# Side-chain changes in an antibody Fv modelled against a DUF951 protein

Target, a DUF951 domain-containing protein from the Terrabacteria group: MRTVQVHLDDRVEMRKPHPCGGRTWRIVRVGADIGMVCETCGRRVLIPRDVFNKRVKRVLPSQDETATGGVS

Starting Fv: VH: QVQLVQSGAEVKKPGASVKVSCKASGYTSTFGAYHWVRQAPGQGLEWMGLINAYTGITNYHQNFKDRVTMTRDTSISTAYMELSRLRSDDTAVYYCARDDVNEDGNHYTAPWGQGTTVTVSS VL: DIVMSQSPSSLSASVGDRVTITCKSSQSIYDELAGINYLAWYQQKPGKSPKLLIYWAYKRLSGVPDRFSGSGSGTDFTLTISSLQPEDFATYYCQQFLSGLTFGQGTKLEIK

This is the structural model for those sequences.
């Protein structure tokens, strides 16, 4: 099974949007389970790592990367 | 132990605005939302919307979206709800409620504030 | 909006009775991501704010007496009070918290 590496405060997009209409989550716990908070409604969920690996679409670019916004 | 303390009762005329505050004490969480719910006399509970306590993103119920503004000040752990263009059927008790998690990380919505009575009369 | 329908709207009961209140949602409130039914039950007494009793359909909030129990899944949910006490006479609301908050219309539980 493919493993997706994440760290605390990473932002992720899940393959299926949250029922509130939110699309992005912030990682707040990394361990045997993954804790995520919906950035729209604030909902916290704790899911098994294998569920996370199957359901995550991508890890989003860092806020610092977008904030520095370098013209390349 | 988290407590939510709301601002005091308000009497307003039709057409005015009201801003209710909700101060969270004993709360250090970086997740969840403040919810605003009102209850007209003798009626049930009506959800008005939420503000994400961490991101400040709002999600308003469509019945209020044109008249409500929700804000928060993270430095003093306080949420605000402002309702404009008041009319007599806005007379209600306005509650704030906050999301929390139990020891297992399970999400639920408690506590609730004590309520703020807003009376709109000519 | 997810509509929550409670039954009955009111009932009269005596101390010691077992009562059951039902709640139906207009669509499933089961969240596949979390594996949870986002259903809560609240108690409200006149002049007081609502108090959370049950969340996740079955989980009692710390300090809630074990005579309160919740069950159900998907769209059909039940609150049971196994032996009514004098302090249990109140209005009870079910609530979904999957997408926003939506409340049932309430069930007024009165002393006989």
């Amino acid at each position: 099974m493919r493993t997706v590496q994440v760290h605390l405060d990473d932002r992720v997009e899940m393959r299926k949007p949250h029922p509130c209409g939110g699309r992005t989550w912030r990682i707040v716990r990394v361990g045997a389970d993954i804790g995520m908070v919906c950035e729209t409604c604030g909902r916290r969920v704790l899911i098994p790592r294998d569920v996370f690996n199957k359901r995550v679409k991508r890890v989003l670019p860092s806020q610092d990367e977008t904030a520095t916004g370098g013209v390349s | 132990q988290v407590q939510l303390v709301q601002s005091g009762a308000e009497v307003k005329k039709p057409g005015a605005s009201v801003k209710v505050s909700c101060k969270a004490s004993g709360y250090t969480s970086t997740f969840g939302a403040y919810h605003w719910v009102r209850q007209a006399p003798g009626q049930g509970l009506e959800w008005m919307g939420l503000i994400n306590a961490y991101t400040g993103i709002t999600n308003y119920h469509q019945n209020f979206k044109d008249r409500v503004t929700m804000t928060r000040d993270t430095s003093i752990s306080t949420a605000y709800m402002e309702l404009s263009r008041l009319r007599s059927d806005d007379t209600a008790v306005y509650y704030c409620a906050r999301d929390d998690v139990n020891e297992d990380g399970n999400h639920y919505t408690a506590p609730w504030g004590q309520g703020t009575t807003v009376t709109v009369s000519s | 909006d997810i509509v929550m329908s409670q039954s009955p709207s009111s009932l009269s009961a005596s101390v010691g009775d077992r009562v059951t209140i039902t709640c139906k949602s207009s669509q499933s409130i089961y969240d596949e991501l979390a594996g949870i039914n986002y259903l809560a039950w609240y108690q409200q007494k006149p002049g007081k704010s609502p108090k959370l009793l049950i969340y996740w359909a079955y989980k009692r909030l710390s300090g809630v007496p074990d005579r309160f129990s919740g069950s159900g899944s998907g769209t059909d949910f039940t609150l049971t009070i196994s032996s009514l006490q004098p302090e249990d006479f109140a209005t009870y609301y079910c609530q979904q918290f999957l997408s926003g908050l939506t409340f049932g219309q309430g069930t007024k539980l009165e002393i006989k």

The site centred on the target's Glu39–Cys41 loop and its flanking strands. The heavy variable domain (VH) covered this loop and reached Arg26, Arg43 and Arg44, while the light variable domain (VL) met Pro19, Trp25, Arg43, Val45 and Ile47. Binder residues carry the prefix VH or VL, and unprefixed residues belong to the target. Numbering is sequential along each chain and follows no antibody scheme. All structures and binding effects described here were computed, and none was measured.

Each design was made from, and compared with, the current lead, which was initially the starting Fv.

Design 1. VL L33D put an acid in place of a CDR-L1 leucine that lay against Trp25 and Ile47. The predicted stability of the complex was about the same, and the change was not kept. The aspartate met Val51 and Arg55 in the target's helix and formed a salt bridge with the latter, while VL Ala34 left Val45 and VH Thr30 lost its backbone hydrogen bond to Arg26. The charge pair may have roughly offset the lost contacts.

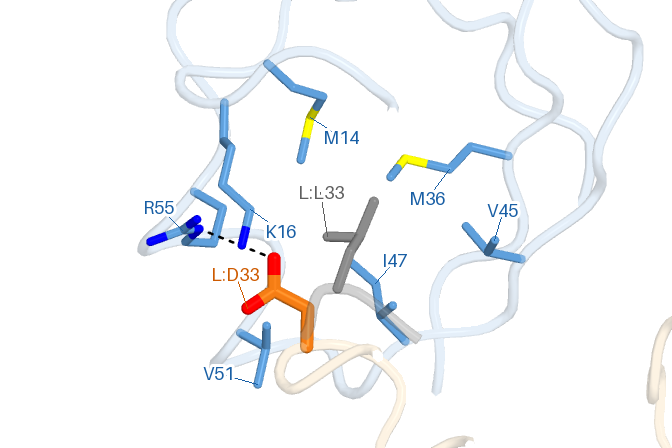
VL L33D near Ile47, Val51 and Arg55, with the old side chain gray, the new one orange and target residues blue, as in all close-ups. The close-ups each come from a single predicted structure, whose polar contacts are dashed; a bond that most other predictions lack is treated as absent in the text.

Design 2. VH T55H replaced a CDR-H2 threonine that rested on Glu39 and hydrogen-bonded to its backbone. The change was predicted to be highly detrimental to binding and was dropped. The complex could not be modelled reliably, so no new contacts could be assigned. An imidazole ring may fit poorly where a short hydroxyl side chain approached the target's main chain.

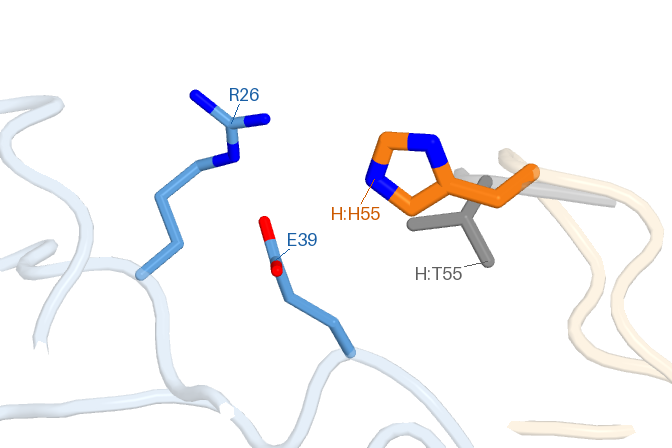
VH T55H with Arg26 and Glu39.

Design 3. VH Y54F removed the hydroxyl from a CDR-H2 tyrosine lying against Arg26. The computed verdict was neutral, and the tyrosine stayed. Phenylalanine preserved the Arg26 contact, while VH Phe31 gained Val28 and the VH Thr30 bond to Arg26 disappeared. The ring, which offers a flat surface to arginine, therefore seemed to matter more than its hydroxyl.

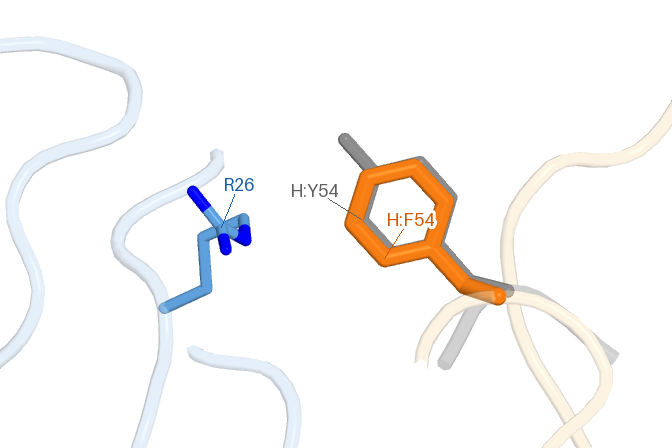
VH Y54F beside Arg26.

Design 4. VH H107Q was combined with VL A34D. The CDR-H3 histidine had contacted Arg43 and bonded to the Arg44 backbone, and the CDR-L1 alanine had touched Val45. This design was predicted to grip the target more firmly and became the current lead. Glutamine lay along both arginines and hydrogen-bonded to the backbones of Gly42 and Arg44, while aspartate kept the Val45 contact. The VH Gly105 backbone gained a bond to Arg44, and VH Thr30 lost its bond to Arg26. A flexible amide plausibly matched this strand better, although the two changes were not separated.

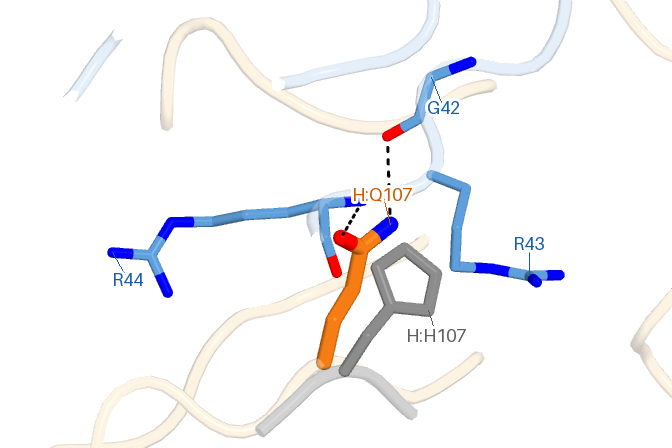
VH H107Q with Gly42, Arg43 and Arg44.

Design 5. VH L50Y and VL L98Y replaced leucines that touched Cys41 from CDR-H2 and Pro19 from CDR-L3, respectively. The pair weakened predicted binding and was set aside. Each tyrosine kept the same partner, but VH Asn52 exchanged its backbone partner Cys38 for Thr40, VH Gln107 lost its bond to Gly42, and VL Asp34 left Val45. The larger rings may have displaced their neighbours without reaching any new residue themselves.

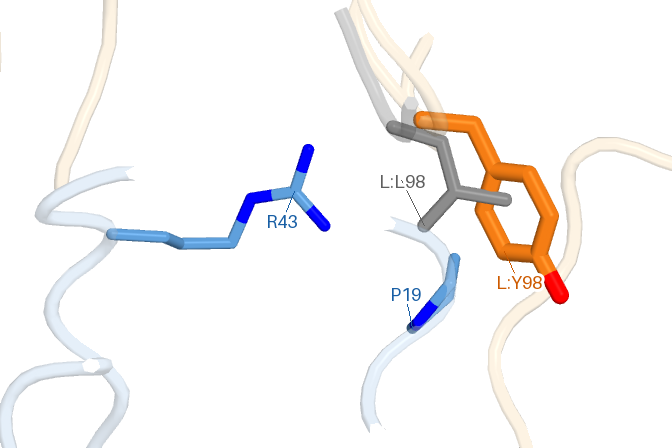
VL L98Y with Pro19 and Arg43.

Design 6. VH T55R and VL D34F changed the threonine bonded to the Glu39 backbone and the aspartate beside Val45. Predicted affinity fell far below that of the current lead, and neither change was kept. No dependable binding geometry emerged. Together with design 2, this suggested that bulk at VH position 55 was unwelcome, even with a charge complementary to Glu39, though the phenylalanine may also have contributed.

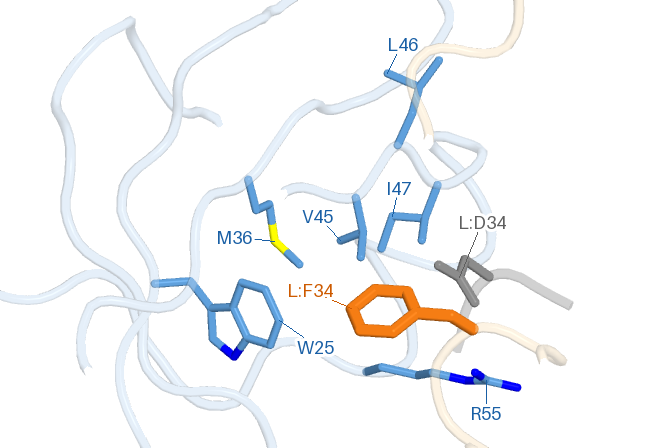
VL D34F near Trp25, Val45, Ile47 and Arg55.

Design 7. VH I57T altered a CDR-H2 isoleucine resting on Thr40, and VL E32D shortened a CDR-L1 glutamate that only grazed Arg55. Together they were predicted to stabilize the complex, and both were carried forward. Threonine retained the Thr40 contact, aspartate formed a salt bridge with Arg55, and VH Val101 settled against Arg44. The shorter acid may have positioned its carboxylate better, but its share of the gain was not isolated.

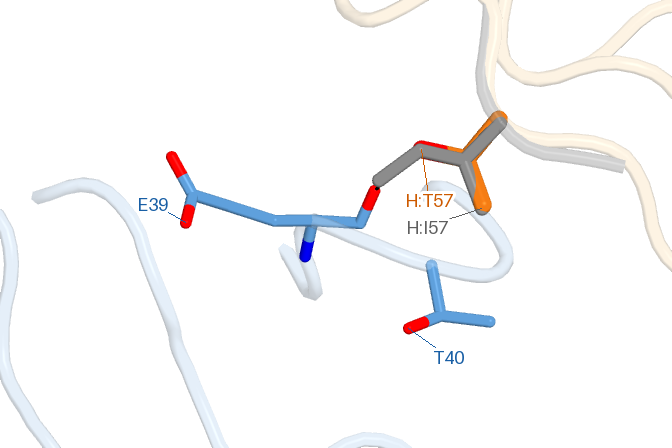
VH I57T with Glu39 and Thr40.

Design 8. VH N52Q and VH N59F both lay in CDR-H2, where the first asparagine bonded to the backbones of Cys38 and Glu39 and the second scarcely reached Cys20. The pair was predicted to be strongly detrimental and was discarded. The Fv shifted on the target, with phenylalanine covering Val37 and Glu39 through Gly42 and glutamine making only glancing contacts. VH Asp99 gained a salt bridge with Arg44, but VH Leu50 left Cys41 and VH Tyr54 left Arg26. The new contacts apparently could not replace the original hold on the loop.

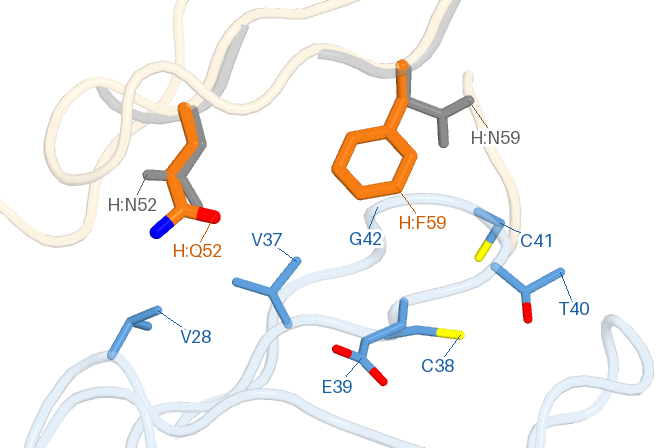
VH N52Q and VH N59F near Val37 through Gly42, with the earlier binder superposed on the new pose.

Design 9. VH L50I and VH Y54D changed the leucine on Cys41 and the tyrosine on Arg26. The computed verdict was a large loss, so the current lead stood. Isoleucine still met Cys41, but aspartate found no lasting partner, despite a charge that might have suited Arg26. VH Phe31 also lost Val28, and VH Val101 lost Arg44. Since phenylalanine had been tolerated at VH position 54, removal of the ring was a likely cause, although the isoleucine could not be excluded.

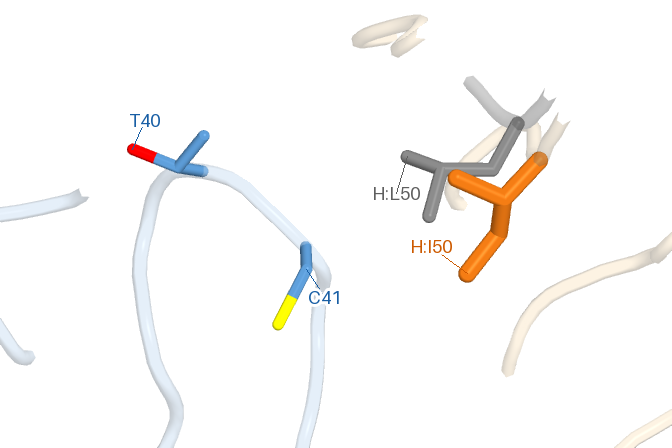
VH L50I with Thr40 and Cys41.

Design 10. VL D31Y replaced a CDR-L1 aspartate that only brushed Pro19. The resulting Fv was predicted to hold the target more firmly and became the current lead. Tyrosine packed against His18, Pro19 and Val45. In addition, VH Asp99 formed a salt bridge with Arg43, and VL Leu33 traded Trp25 for Arg55. This gain belonged to a single change, probably because an aromatic ring covered a largely nonpolar patch that a small acid could not.

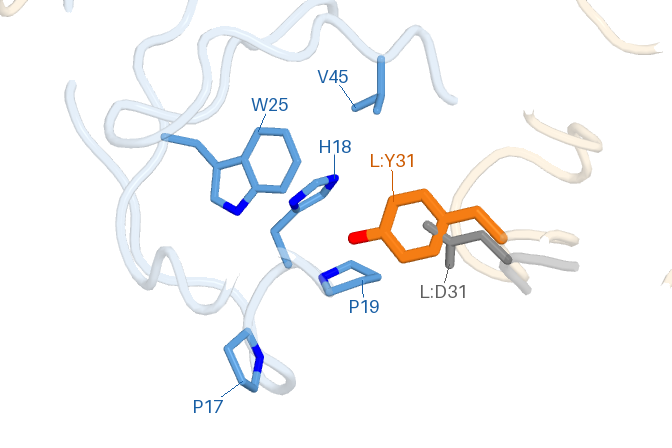
VL D31Y with His18, Pro19 and Val45.

Design 11. VH T55H was applied to the current lead, in which the threonine still lay on Glu39 and bonded to its backbone. The change greatly weakened predicted binding and was not retained. Histidine touched Glu39 and hydrogen-bonded to it, but no longer to its main chain. In agreement with designs 2 and 6, the position seemed to need a compact side chain able to reach that backbone.

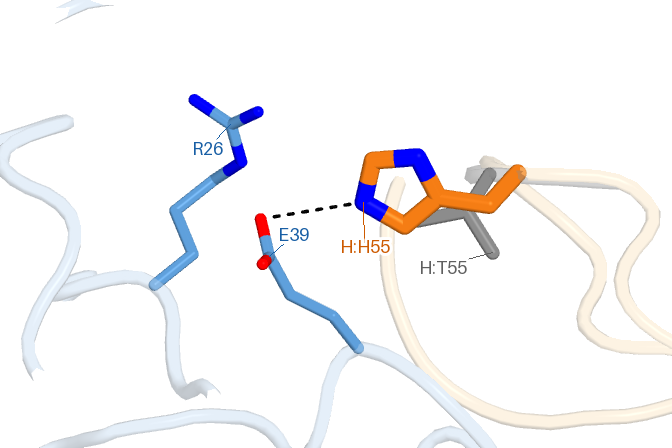
VH T55H beside Glu39 and Arg26.

Design 12. VL Y31W enlarged the ring on His18, Pro19 and Val45, and VL S99E replaced a CDR-L3 serine that touched Pro19 and bonded to its backbone. Predicted affinity diminished, and the pair was dropped. Tryptophan added Trp25 to the ring's partners, while glutamate stayed on Pro19 without the hydrogen bond. Arg43 lost its contacts with VH Asp99 and VL Tyr38, and Val45 lost VL Asp34. Either the missing serine bond or displacement by the larger ring could have been responsible.

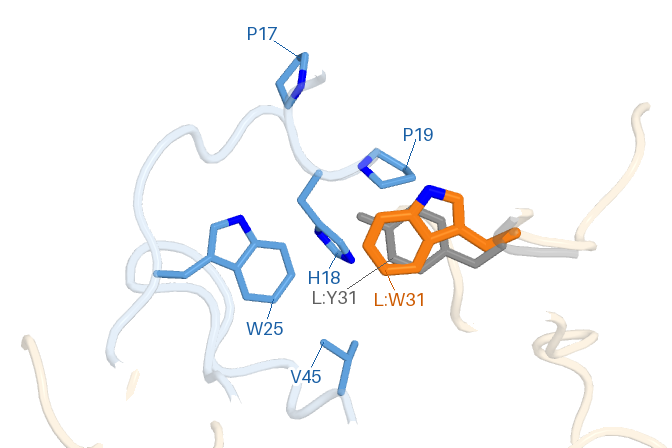
VL Y31W with His18, Pro19, Trp25 and Val45.

Design 13. VH N52S shortened the asparagine that by now bonded to the backbones of Cys38, Glu39 and Thr40, and VL L33F replaced the leucine on Ile47 and Arg55. The modelled complex was greatly destabilized, and neither change was adopted. Serine made none of the three bonds, whereas phenylalanine added contacts with Met14, Met36 and Val45. VH Thr55 also lost its packing against Glu39, and VH Gly105 its bond to Arg44. As in design 8, losing the asparagine's bonds probably outweighed extra aromatic packing, though neither design changed it alone.

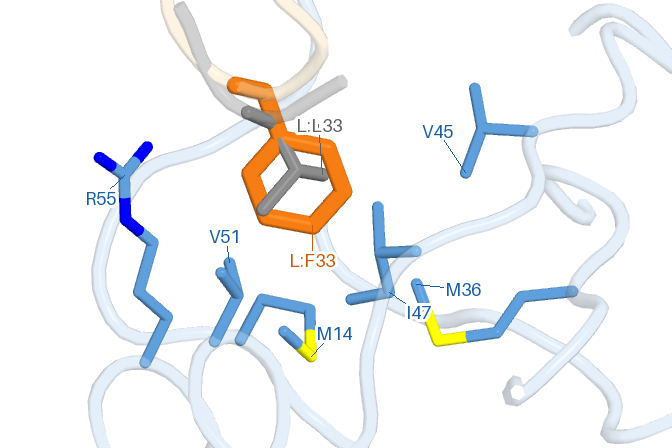
VL L33F among Met14, Met36, Val45, Ile47 and Arg55.

Design 14. VH G32R added a side chain to a CDR-H1 glycine in marginal contact with Gly42, and VL L33Y replaced the leucine on Ile47 and Arg55. The combination was predicted to be very harmful to binding and was set aside. Arginine found no stable partner, while tyrosine met Met14, Lys16 and Arg55 and bonded to the Lys16 backbone. Thr40 lost both VH Asn52 and VH Thr57, and Arg26 lost VH Phe31. The arginine may have crowded the VH loops, or the tyrosine's departure from Ile47 may have been costly.

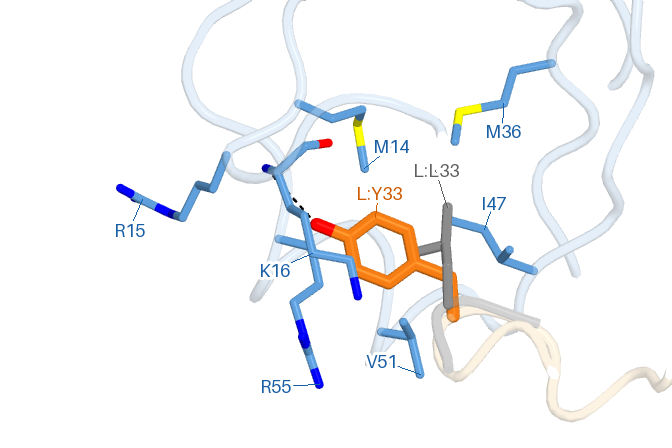
VL L33Y with Met14, Lys16, Ile47 and Arg55.

Design 15. VH S29Y was paired with VH Q107E. The CDR-H1 serine had no consistent target contact, whereas the glutamine lay on Arg43 and Arg44 and bonded to Arg43 and the Gly42 and Arg44 backbones. The computed verdict was neutral, leaving the current lead in place. Tyrosine only skimmed Val37 and Arg44, and VH Phe31 left Arg26. Glutamate kept the packing and the Arg44 bond, and its salt bridge with Arg43 may have balanced the lost bond to Gly42.

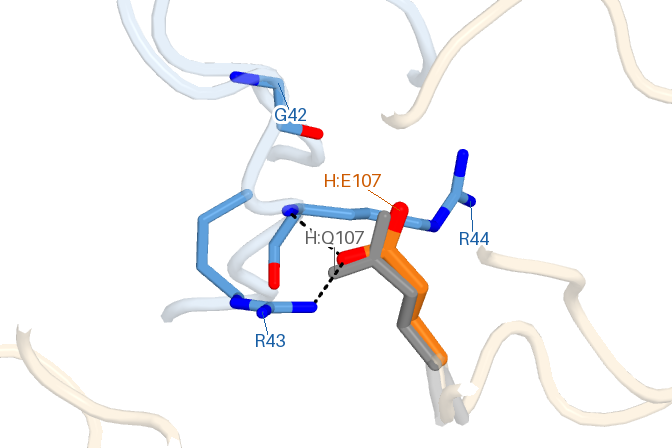
VH Q107E with Gly42, Arg43 and Arg44.

Design 16. VH S29Y alone changed the same unengaged serine. This design was expected to grip about as firmly as the current lead and was not kept. Tyrosine again made only slight contact with Val37 and Arg44, while VH Asn52 gained packing against Thr40 and VH Val101 left Arg44. The position appeared peripheral, which implied that VH Q107E had also been roughly neutral.

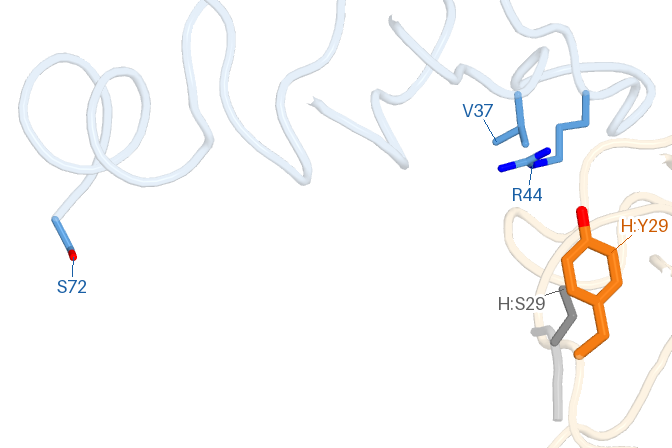
VH S29Y near Val37 and Arg44.

Design 10 was the best overall, with predicted binding far better than that of the starting Fv. It carried VH I57T and H107Q together with VL D31Y, E32D and A34D, and its interface was modelled with confidence.

Final Fv: VH: QVQLVQSGAEVKKPGASVKVSCKASGYTSTFGAYHWVRQAPGQGLEWMGLINAYTGTTNYHQNFKDRVTMTRDTSISTAYMELSRLRSDDTAVYYCARDDVNEDGNQYTAPWGQGTTVTVSS VL: DIVMSQSPSSLSASVGDRVTITCKSSQSIYYDLDGINYLAWYQQKPGKSPKLLIYWAYKRLSGVPDRFSGSGSGTDFTLTISSLQPEDFATYYCQQFLSGLTFGQGTKLEIK

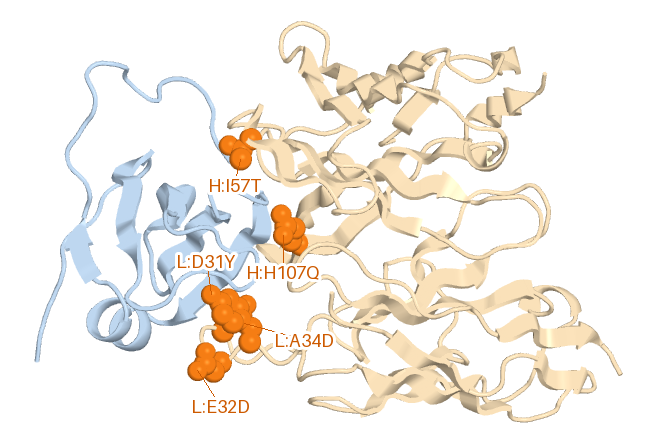
The whole final complex, with the target pale blue, the binder pale orange and side chains that differ from the start as orange spheres.

Against this target, the predictions favored polar side chains sized to reach its backbone: VH Asn52 and VH Thr55 along Cys38 to Thr40, VH Gln107 at Gly42 and Arg44, and probably VL Ser99 at Pro19. Glutamate served about as well at VH position 107. They also favored aromatic rings on particular surfaces, most clearly VL Tyr31 over His18, Pro19 and Val45, along with tyrosine or phenylalanine at VH position 54 against Arg26. In the best design, short acids paired with arginines, VL Asp32 with Arg55 and VH Asp99 with Arg43, while VH Phe31, VH Leu50, VL Tyr38, VL Phe97 and VL Leu98 supplied the surrounding packing.

The predictions argued against bulky residues at VH position 55. On the less certain evidence of paired changes, they also argued against replacing VH Asn52, removing the ring at VH position 54, and enlarging VH Gly32, VH Leu50, VL Leu33 or VL Leu98. Added packing was favored when it left the existing hydrogen bonds to the target's backbone intact.